User: What surface does this minibinder cover on the tail fiber assembly protein of Pantoea ananas?

Target: MNEGIYYSASENTFFFESLRESYIAGNYWPDDLKPVDYASYQKFALEKPAEGKIRAADKNGLPQWADMPLPTSEQYRQMADNEKAQLMVAAQQAISVGQTKLLMGRTLTDDERARLNAWMDYIDALTATDTGTAPDISWPEKPAS

Starting binder: MIEINDEYLFLLQFRDGRELIFEADEDLDELEEEIEESFKKFYPDGDPLDFIKLFVFFEDDDTSEPVIKVVHFKNFDEIRDFIIEELV

Predicted complex (target, then binder):
């Protein structure tokens, strides 16, 4: 039975008869569509893939599970850059109260000064961390809260 | 089966091929929350390696013709910005 669900090997995604006129109007209706049943759509589009798997077309133009490619060196570097930026924001927030006290002319306690110094050392280490070695990065240890 | 029953139909495709379908009317705040909850459920670590593709189907009131927009996103924040800037 045709359930109005199709798979395109060239697009590696599913198309629906109920939306056919919309797809055609937008010039997105492929010429390699093959009908699939809802069970196939559920398996390959709606259910969570096993870790490390991605949908791909098989030799017959139907969906299958294939191994996900590993990230490229550039993708790893981008991930590391994002993490470094997030860690830096958190560190700047951690020093903000101490910075404000100093600007107001308050004297920090010995404990407050030690915590502020620890966060400043962390920021220095974080700034010096080279993300170009991703994914092999040694992140500095955050100060104790 | 898959039909446009509200003003918007969002087909969200994750990099691993998982697809989610959302329907929305004029109140896109509820849509934003549903998408964010789904993203947190499926990608709780917020890993930017999972690129997100959105197929948006809606009708243009002026022409009554379907409009399709395909947008690639790196994360949920970009989806939120798209909703605010392009649909609101």
């Amino acid at each position: 039975m045709n359930e109005g669900i199709y798979y395109s090997a060239s697009e590696n995604t599913f198309f629906f008869e109920s939306l056919r006129e919309s797809y055609i109007a937008g010039n997105y209706w492929p010429d390699d569509l093959k009908p699939v049943d809802y069970a196939s759509y559920q398996k390959f589009a709606l259910e969570k893939p096993a870790e490390g798997k991605i949908r791909a077309a098989d030799k017959n133009g139907l969906p299958q599970w294939a191994d996900m490619p590993l990230p490229t060196s550039e993708q790893y570097r981008q991930m590391a850059d994002n993490e470094k930026a997030q860690l830096m924001v958190a560190a700047q927030q951690a020093i903000s109260v101490g910075q404000t006290k100093l600007l107001m002319g308050r004297t920090l306690t010995d404990d407050e000064r030690a915590r502020l110094n620890a966060w400043m050392d962390y920021i220095d280490a974080l700034t010096a961390t080279d993300t170009g070695t991703a994914p092999d990065i040694s992140w500095p240890e955050k100060p104790a809260s | 089966m898959i039909e446009i029953n509200d003003e918007y139909l969002f087909l969200l495709q994750f990099r691993d091929g998982r697809e989610l379908i959302f329907e929305a009317d004029e109140d896109l705040d509820e849509l934003e929350e549903e998408i964010e909850e789904s993203f947190k459920k499926f990608y709780p670590d917020g890993d930017p390696l999972d690129f997100i593709k959105l197929f948006v189907f809606f009708e243009d009131d002026d022409t009554s013709e379907p409009v399709i927009k395909v947008v690639h996103f790196k994360n949920f924040d970009e989806i939120r910005d798209f909703i605010i800037e392009e649909l609101v």

Expert: It covers a largely hydrophobic patch around target F16, L19, S22, Y23 and Y28, and reaches across to target T13, A45, K48, P49 and R55. All structures and binding effects discussed here are computed, not measured. Each candidate adds binder substitutions to the baseline, the best design so far.

User: What do M1Y and D47V do together?

Expert: Binder M1 grazes target E3 and S18, and binder D47 grazes target M79. Predicted affinity is essentially unchanged, so neither is kept. The tyrosine rests against target Y38 and the valine finds no steady partner, while binder I68 loses target S22.

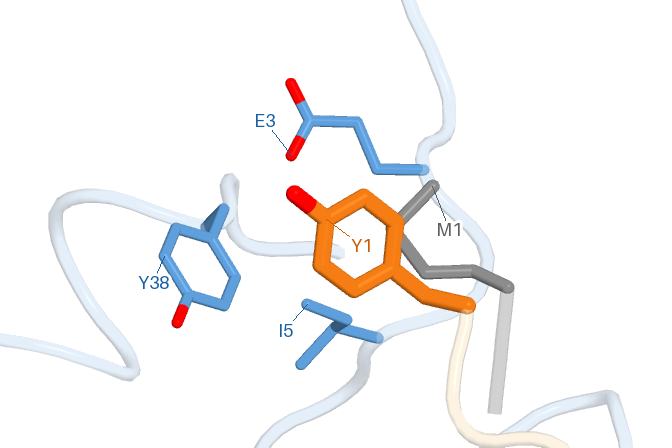
M1Y, with the old side chain gray, the new one orange, and target E3, I5 and Y38 blue. Each close-up shows one of several predicted models, with close polar atoms joined by dashes; the description keeps to bonds found in a majority of the models.

User: And E3Q with P48G?

Expert: Both are loop residues, E3 brushing target S18 and L19, and P48 target M79 and N82. The pair is predicted to weaken binding. No reliable pose emerges, and such faint contacts don't explain why.

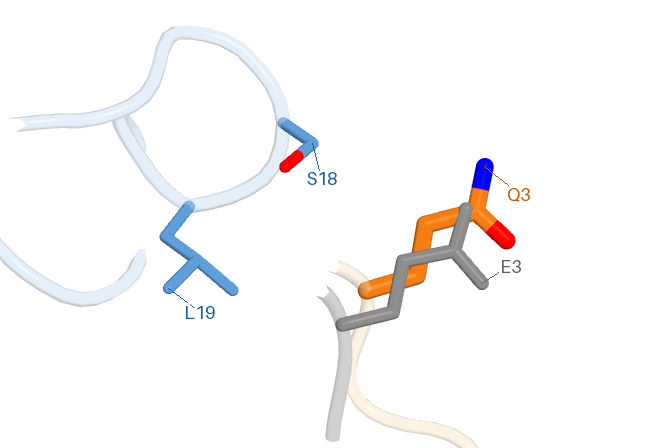
E3Q beside target S18 and L19.

User: What about L9G?

Expert: L9, in the binder's first strand, lies against target L19. Glycine is expected to reduce affinity. The binder's placement becomes uncertain, perhaps because glycine removes hydrophobic packing and loosens the strand.

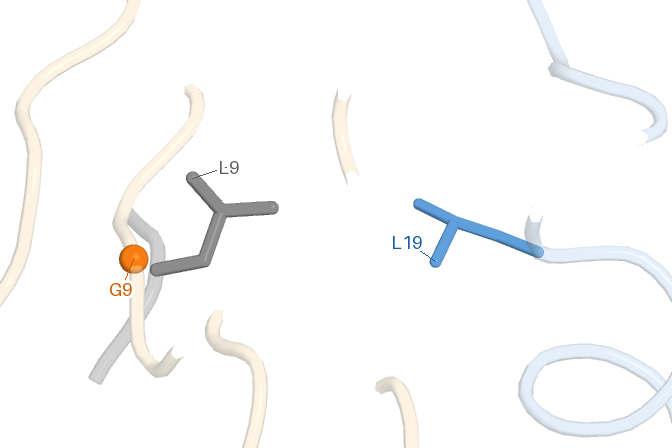
L9G beside target L19.

User: How does F57I fare?

Expert: F57, in the binder's third strand, covers target L19 and S22. This candidate is predicted to weaken binding. It has no dependable pose; branched isoleucine probably cannot replace the broad, flat ring.

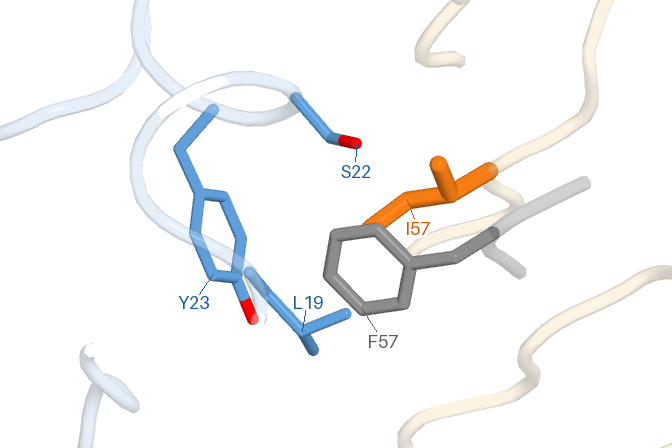
F57I with target L19, S22 and Y23.

User: And R15M?

Expert: This loop arginine only skims target I54, P69 and Q75. Methionine is expected to reduce affinity. The complex is poorly defined, and the contacts offer no clear cause.

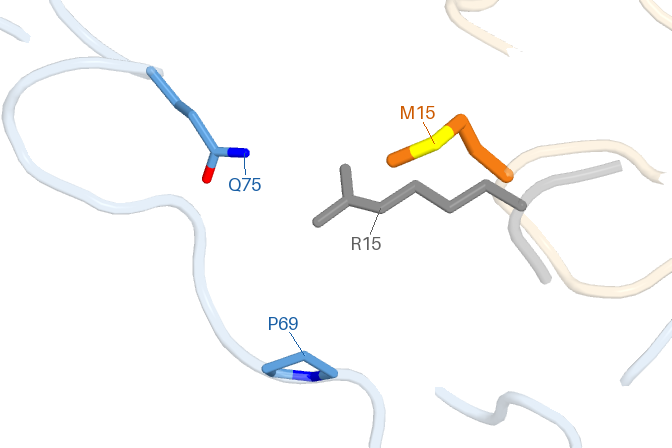
R15M near target P69 and Q75.

User: What happens with I2V?

Expert: Binder I2 nestles against target F16 and L19, with a backbone hydrogen bond to target S18. Shortening it is predicted to weaken binding. The pose is unreliable, possibly because valine fits this hydrophobic spot less closely.

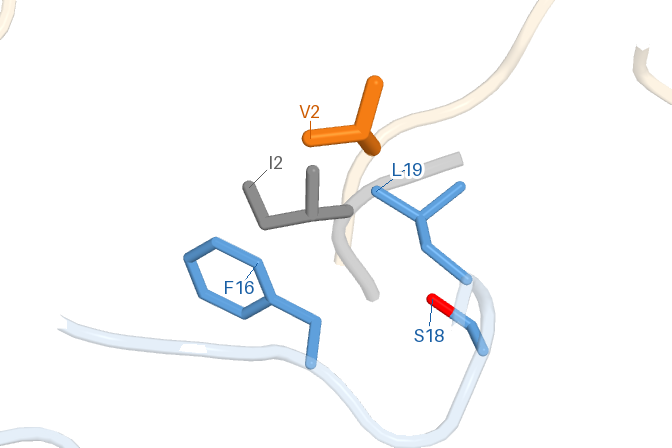
I2V with target F16, S18 and L19.

User: What about E3I with L49I?

Expert: Binder E3 lightly touches target S18 and L19, as binder L49 does target Q75. Together the substitutions are expected to reduce affinity, so the starting design remains the baseline. No convincing pose results, and neither change can be singled out.

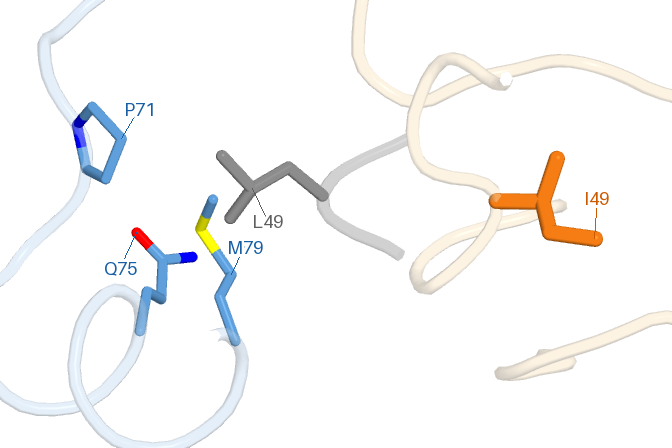
L49I overlaid on the baseline pose, near target P71, Q75 and M79.

User: And R18Y?

Expert: R18, in the binder's second strand, leans on target K48. Tyrosine is predicted to strengthen binding greatly, and it enters the baseline. It lies along target L46, E47, K48 and P49. Binder D16 gains a salt bridge to target K48 and a backbone hydrogen bond with target R55, while binder Y43 also meets that lysine. A neutral ring likely relieves repulsion between positive charges and offers more packing surface.

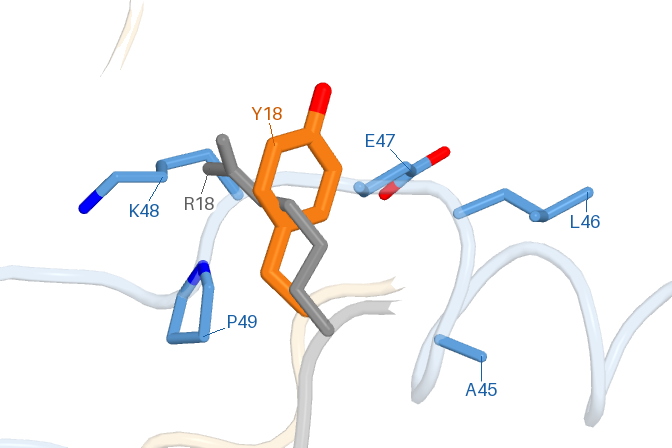
R18Y along target A45 through P49.

User: What does Y43K do?

Expert: Binder Y43 reaches from a loop to target K48. Lysine is expected to reduce affinity sharply. No trustworthy pose remains, plausibly because a positive charge replaces a ring beside the target's lysine.

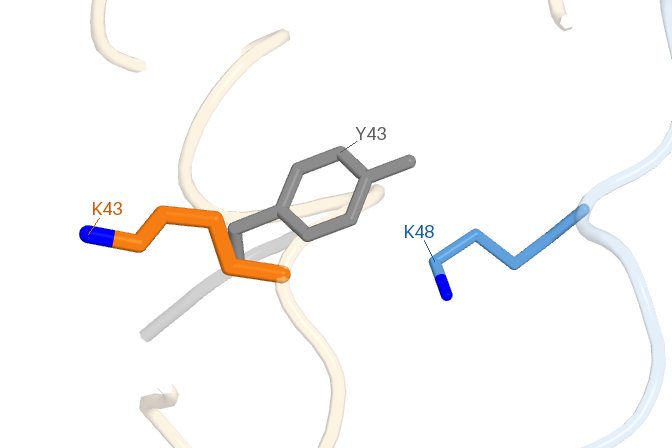
Y43K overlaid on the baseline pose, beside target K48.

User: And G17E?

Expert: The backbone of binder G17, in the second strand, hydrogen bonds to target R55. Glutamate is predicted to weaken binding severely. The docking is uncertain; this spot may need glycine's small size or unusual backbone angles.

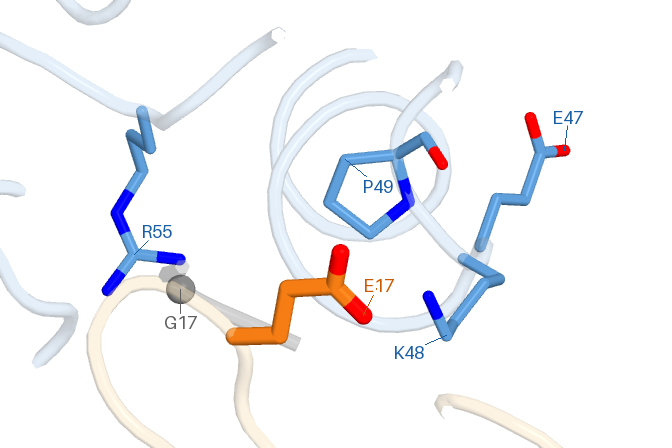
G17E overlaid on the baseline pose, with target E47, K48, P49 and R55.

User: How about D50F?

Expert: D50 sits in a binder loop without a lasting target contact. The substitution is expected to reduce affinity greatly. The binder has no well-defined placement, which direct contacts cannot explain.

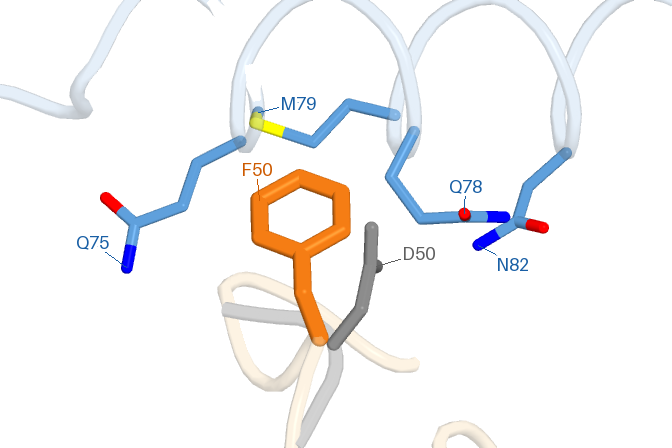
D50F overlaid on the baseline pose, near target Q75, Q78, M79 and N82.

User: And D50G, at the same position?

Expert: Swapping that unengaged aspartate for glycine is predicted to weaken binding, though by less. Glycine finds no steady partner either. New hydrogen bonds form elsewhere, but binder L9, F55 and F57 lose target L19, Y23 and S22, respectively. Both candidates suggest that aspartate supports the binder's loop shape.

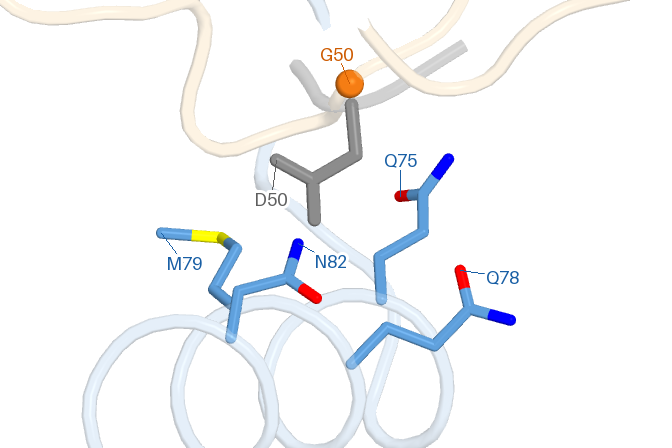
D50G near target Q75, Q78, M79 and N82.

User: What about Q13L?

Expert: In the baseline, Q13 on the binder's first strand hydrogen bonds to the backbone of target N12. Leucine is expected to reduce affinity substantially. It merely grazes target T13 and R55, and binder L9 loses target L19. This polar site seems to need a hydrogen bonding side chain.

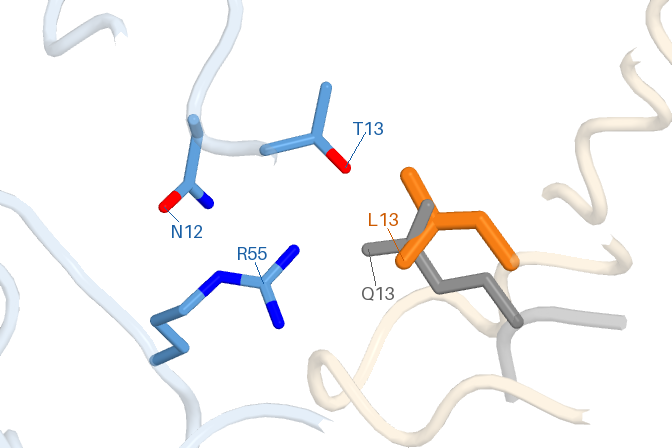
Q13L with target N12, T13 and R55.

User: And I2M with Y43R?

Expert: Binder I2 contacts target F16, S18 and L19, and binder Y43 rests on target K48. The combination is predicted to weaken binding greatly. No credible pose emerges. Methionine may fit poorly and arginine may repel the lysine, but their effects cannot be separated.

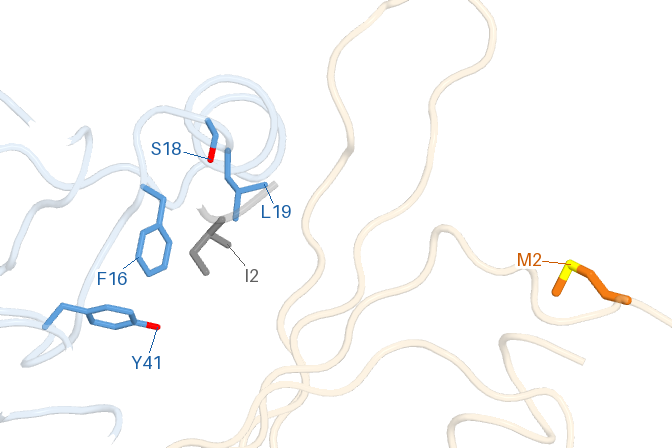
I2M overlaid on the baseline pose, with target F16, S18, L19 and Y41.

User: What do L9F and P66K do?

Expert: Binder L9 meets target L19, while P66, in the binder's fourth strand, skims target S22. This candidate is expected to reduce affinity markedly. Its placement is unresolved; crowding by the ring or loss of proline's rigidity could be responsible.

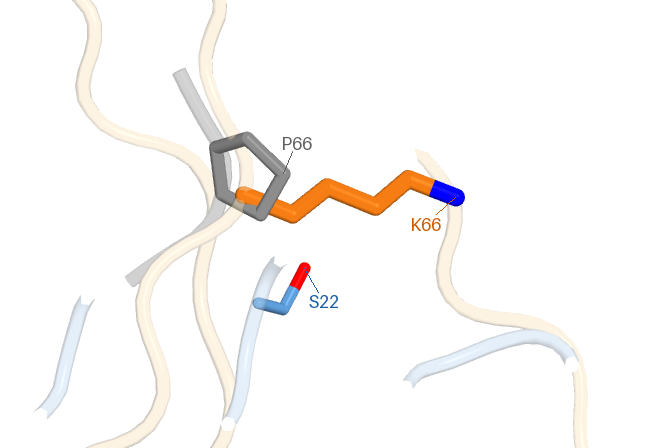
P66K beside target S22.

User: How does E19Q fare?

Expert: E19, in the binder's second strand, hydrogen bonds to target T13, packs and pairs backbones with target A45, and forms a salt bridge with target R55. Glutamine is expected to enhance affinity and joins the baseline. It loses the salt bridge, keeps the rest and adds a hydrogen bond to target Y41, while binder Q13 now bonds to target R55. An amide can both donate and accept hydrogen bonds, which may suit this network better.

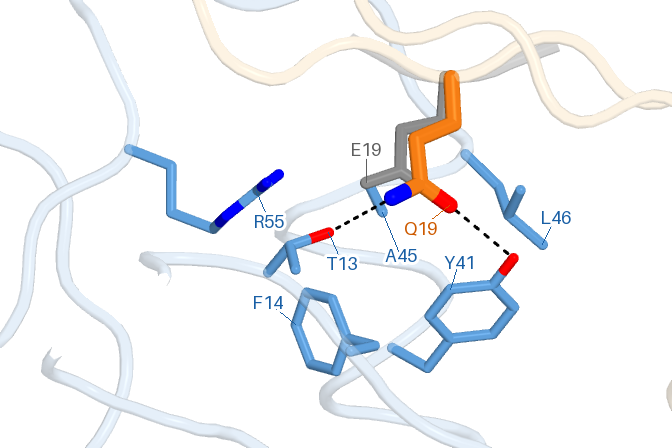
E19Q among target T13, Y41, A45 and R55.

User: And P48L with I68L?

Expert: Binder P48 brushes target N82, and binder I68, in the fourth strand, sits against target S22 and Y23. The pair is predicted to strengthen binding, and both are carried forward. Binder L48 reaches target M68 and binder L68 adds target Y28, although binder L9 and L49 lose their packing. Better hydrophobic fit is a likely reason, but either leucine could supply it.

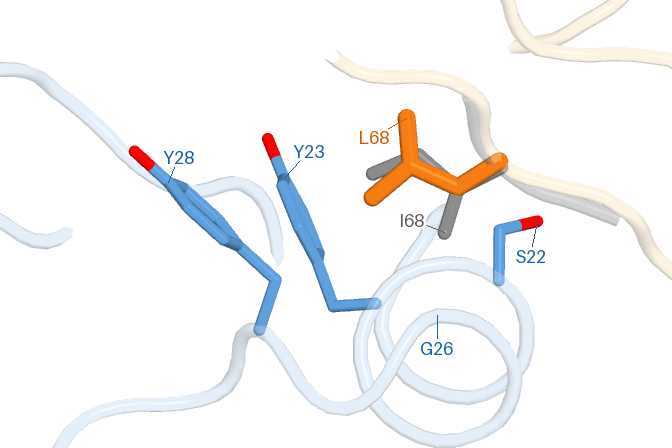
I68L with target S22, Y23, G26 and Y28.

User: What about F57L?

Expert: Binder F57 now spans target L19, S22 and Y23. Leucine is predicted to weaken binding sharply. It only grazes target L19, and binder L48 and P66 lose target M68 and E21, respectively. As with isoleucine, a smaller aliphatic group seems unable to cover the patch.

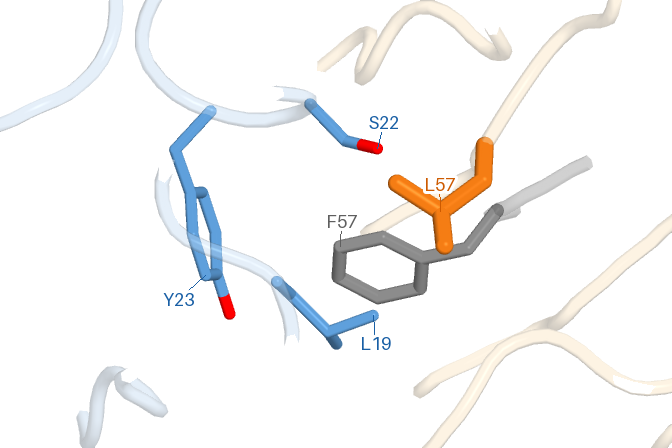
F57L with target L19, S22 and Y23.

User: And V70L?

Expert: V70, in the binder's fourth strand, touches target Y28. Lengthening it is expected to reduce affinity. Leucine holds no steady target contact, and binder K53 loses its salt bridge to target E11 and hydrogen bond to target Y28. Compact valine probably fits this corner better.

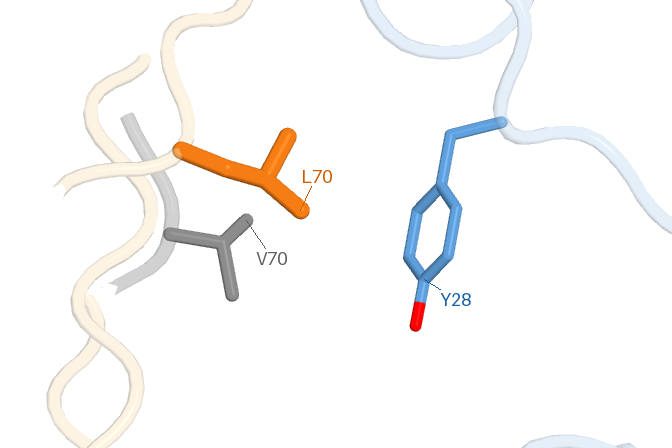
V70L beside target Y28.

User: Which design comes out best overall?

Expert: The one carrying R18Y, E19Q, P48L and I68L. Together these are predicted to strengthen binding greatly over the start, with a confidently modelled interface.

Final binder: MIEINDEYLFLLQFRDGYQLIFEADEDLDELEEEIEESFKKFYPDGDLLDFIKLFVFFEDDDTSEPVLKVVHFKNFDEIRDFIIEELV

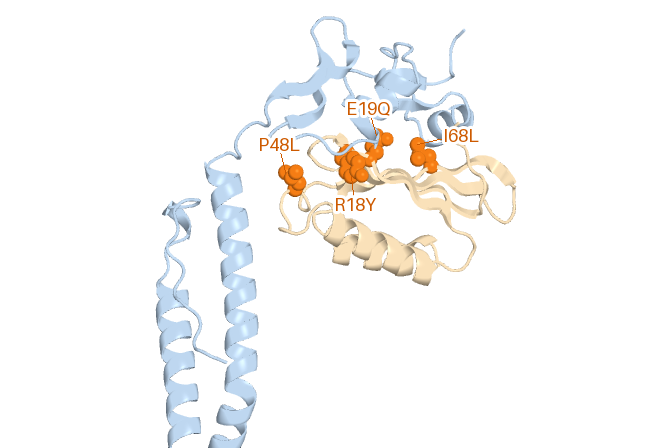
The final complex, with the target pale blue, the binder pale orange and side chains that differ from the start as orange spheres.

User: What does this target want from a binder?

Expert: Around target K48, the predictions favor aromatic rings at binder 18 and 43 and an acidic partner at 16, with no positive charge facing that lysine. They favor glycine at binder 17, and glutamines at 13 and 19 to hydrogen bond with target T13, Y41 and R55.

Over the hydrophobic patch, they favor closely fitted binder side chains: isoleucine at 2, phenylalanine at 57 and valine at 70. Leucines at binder 48 and 68 are supported only as a pair. The predictions argue against trimming binder I2, L9 or F57, enlarging V70, making Q13 nonpolar, or assuming that binder loop residues with little target contact, such as R15 and D50, are free to change.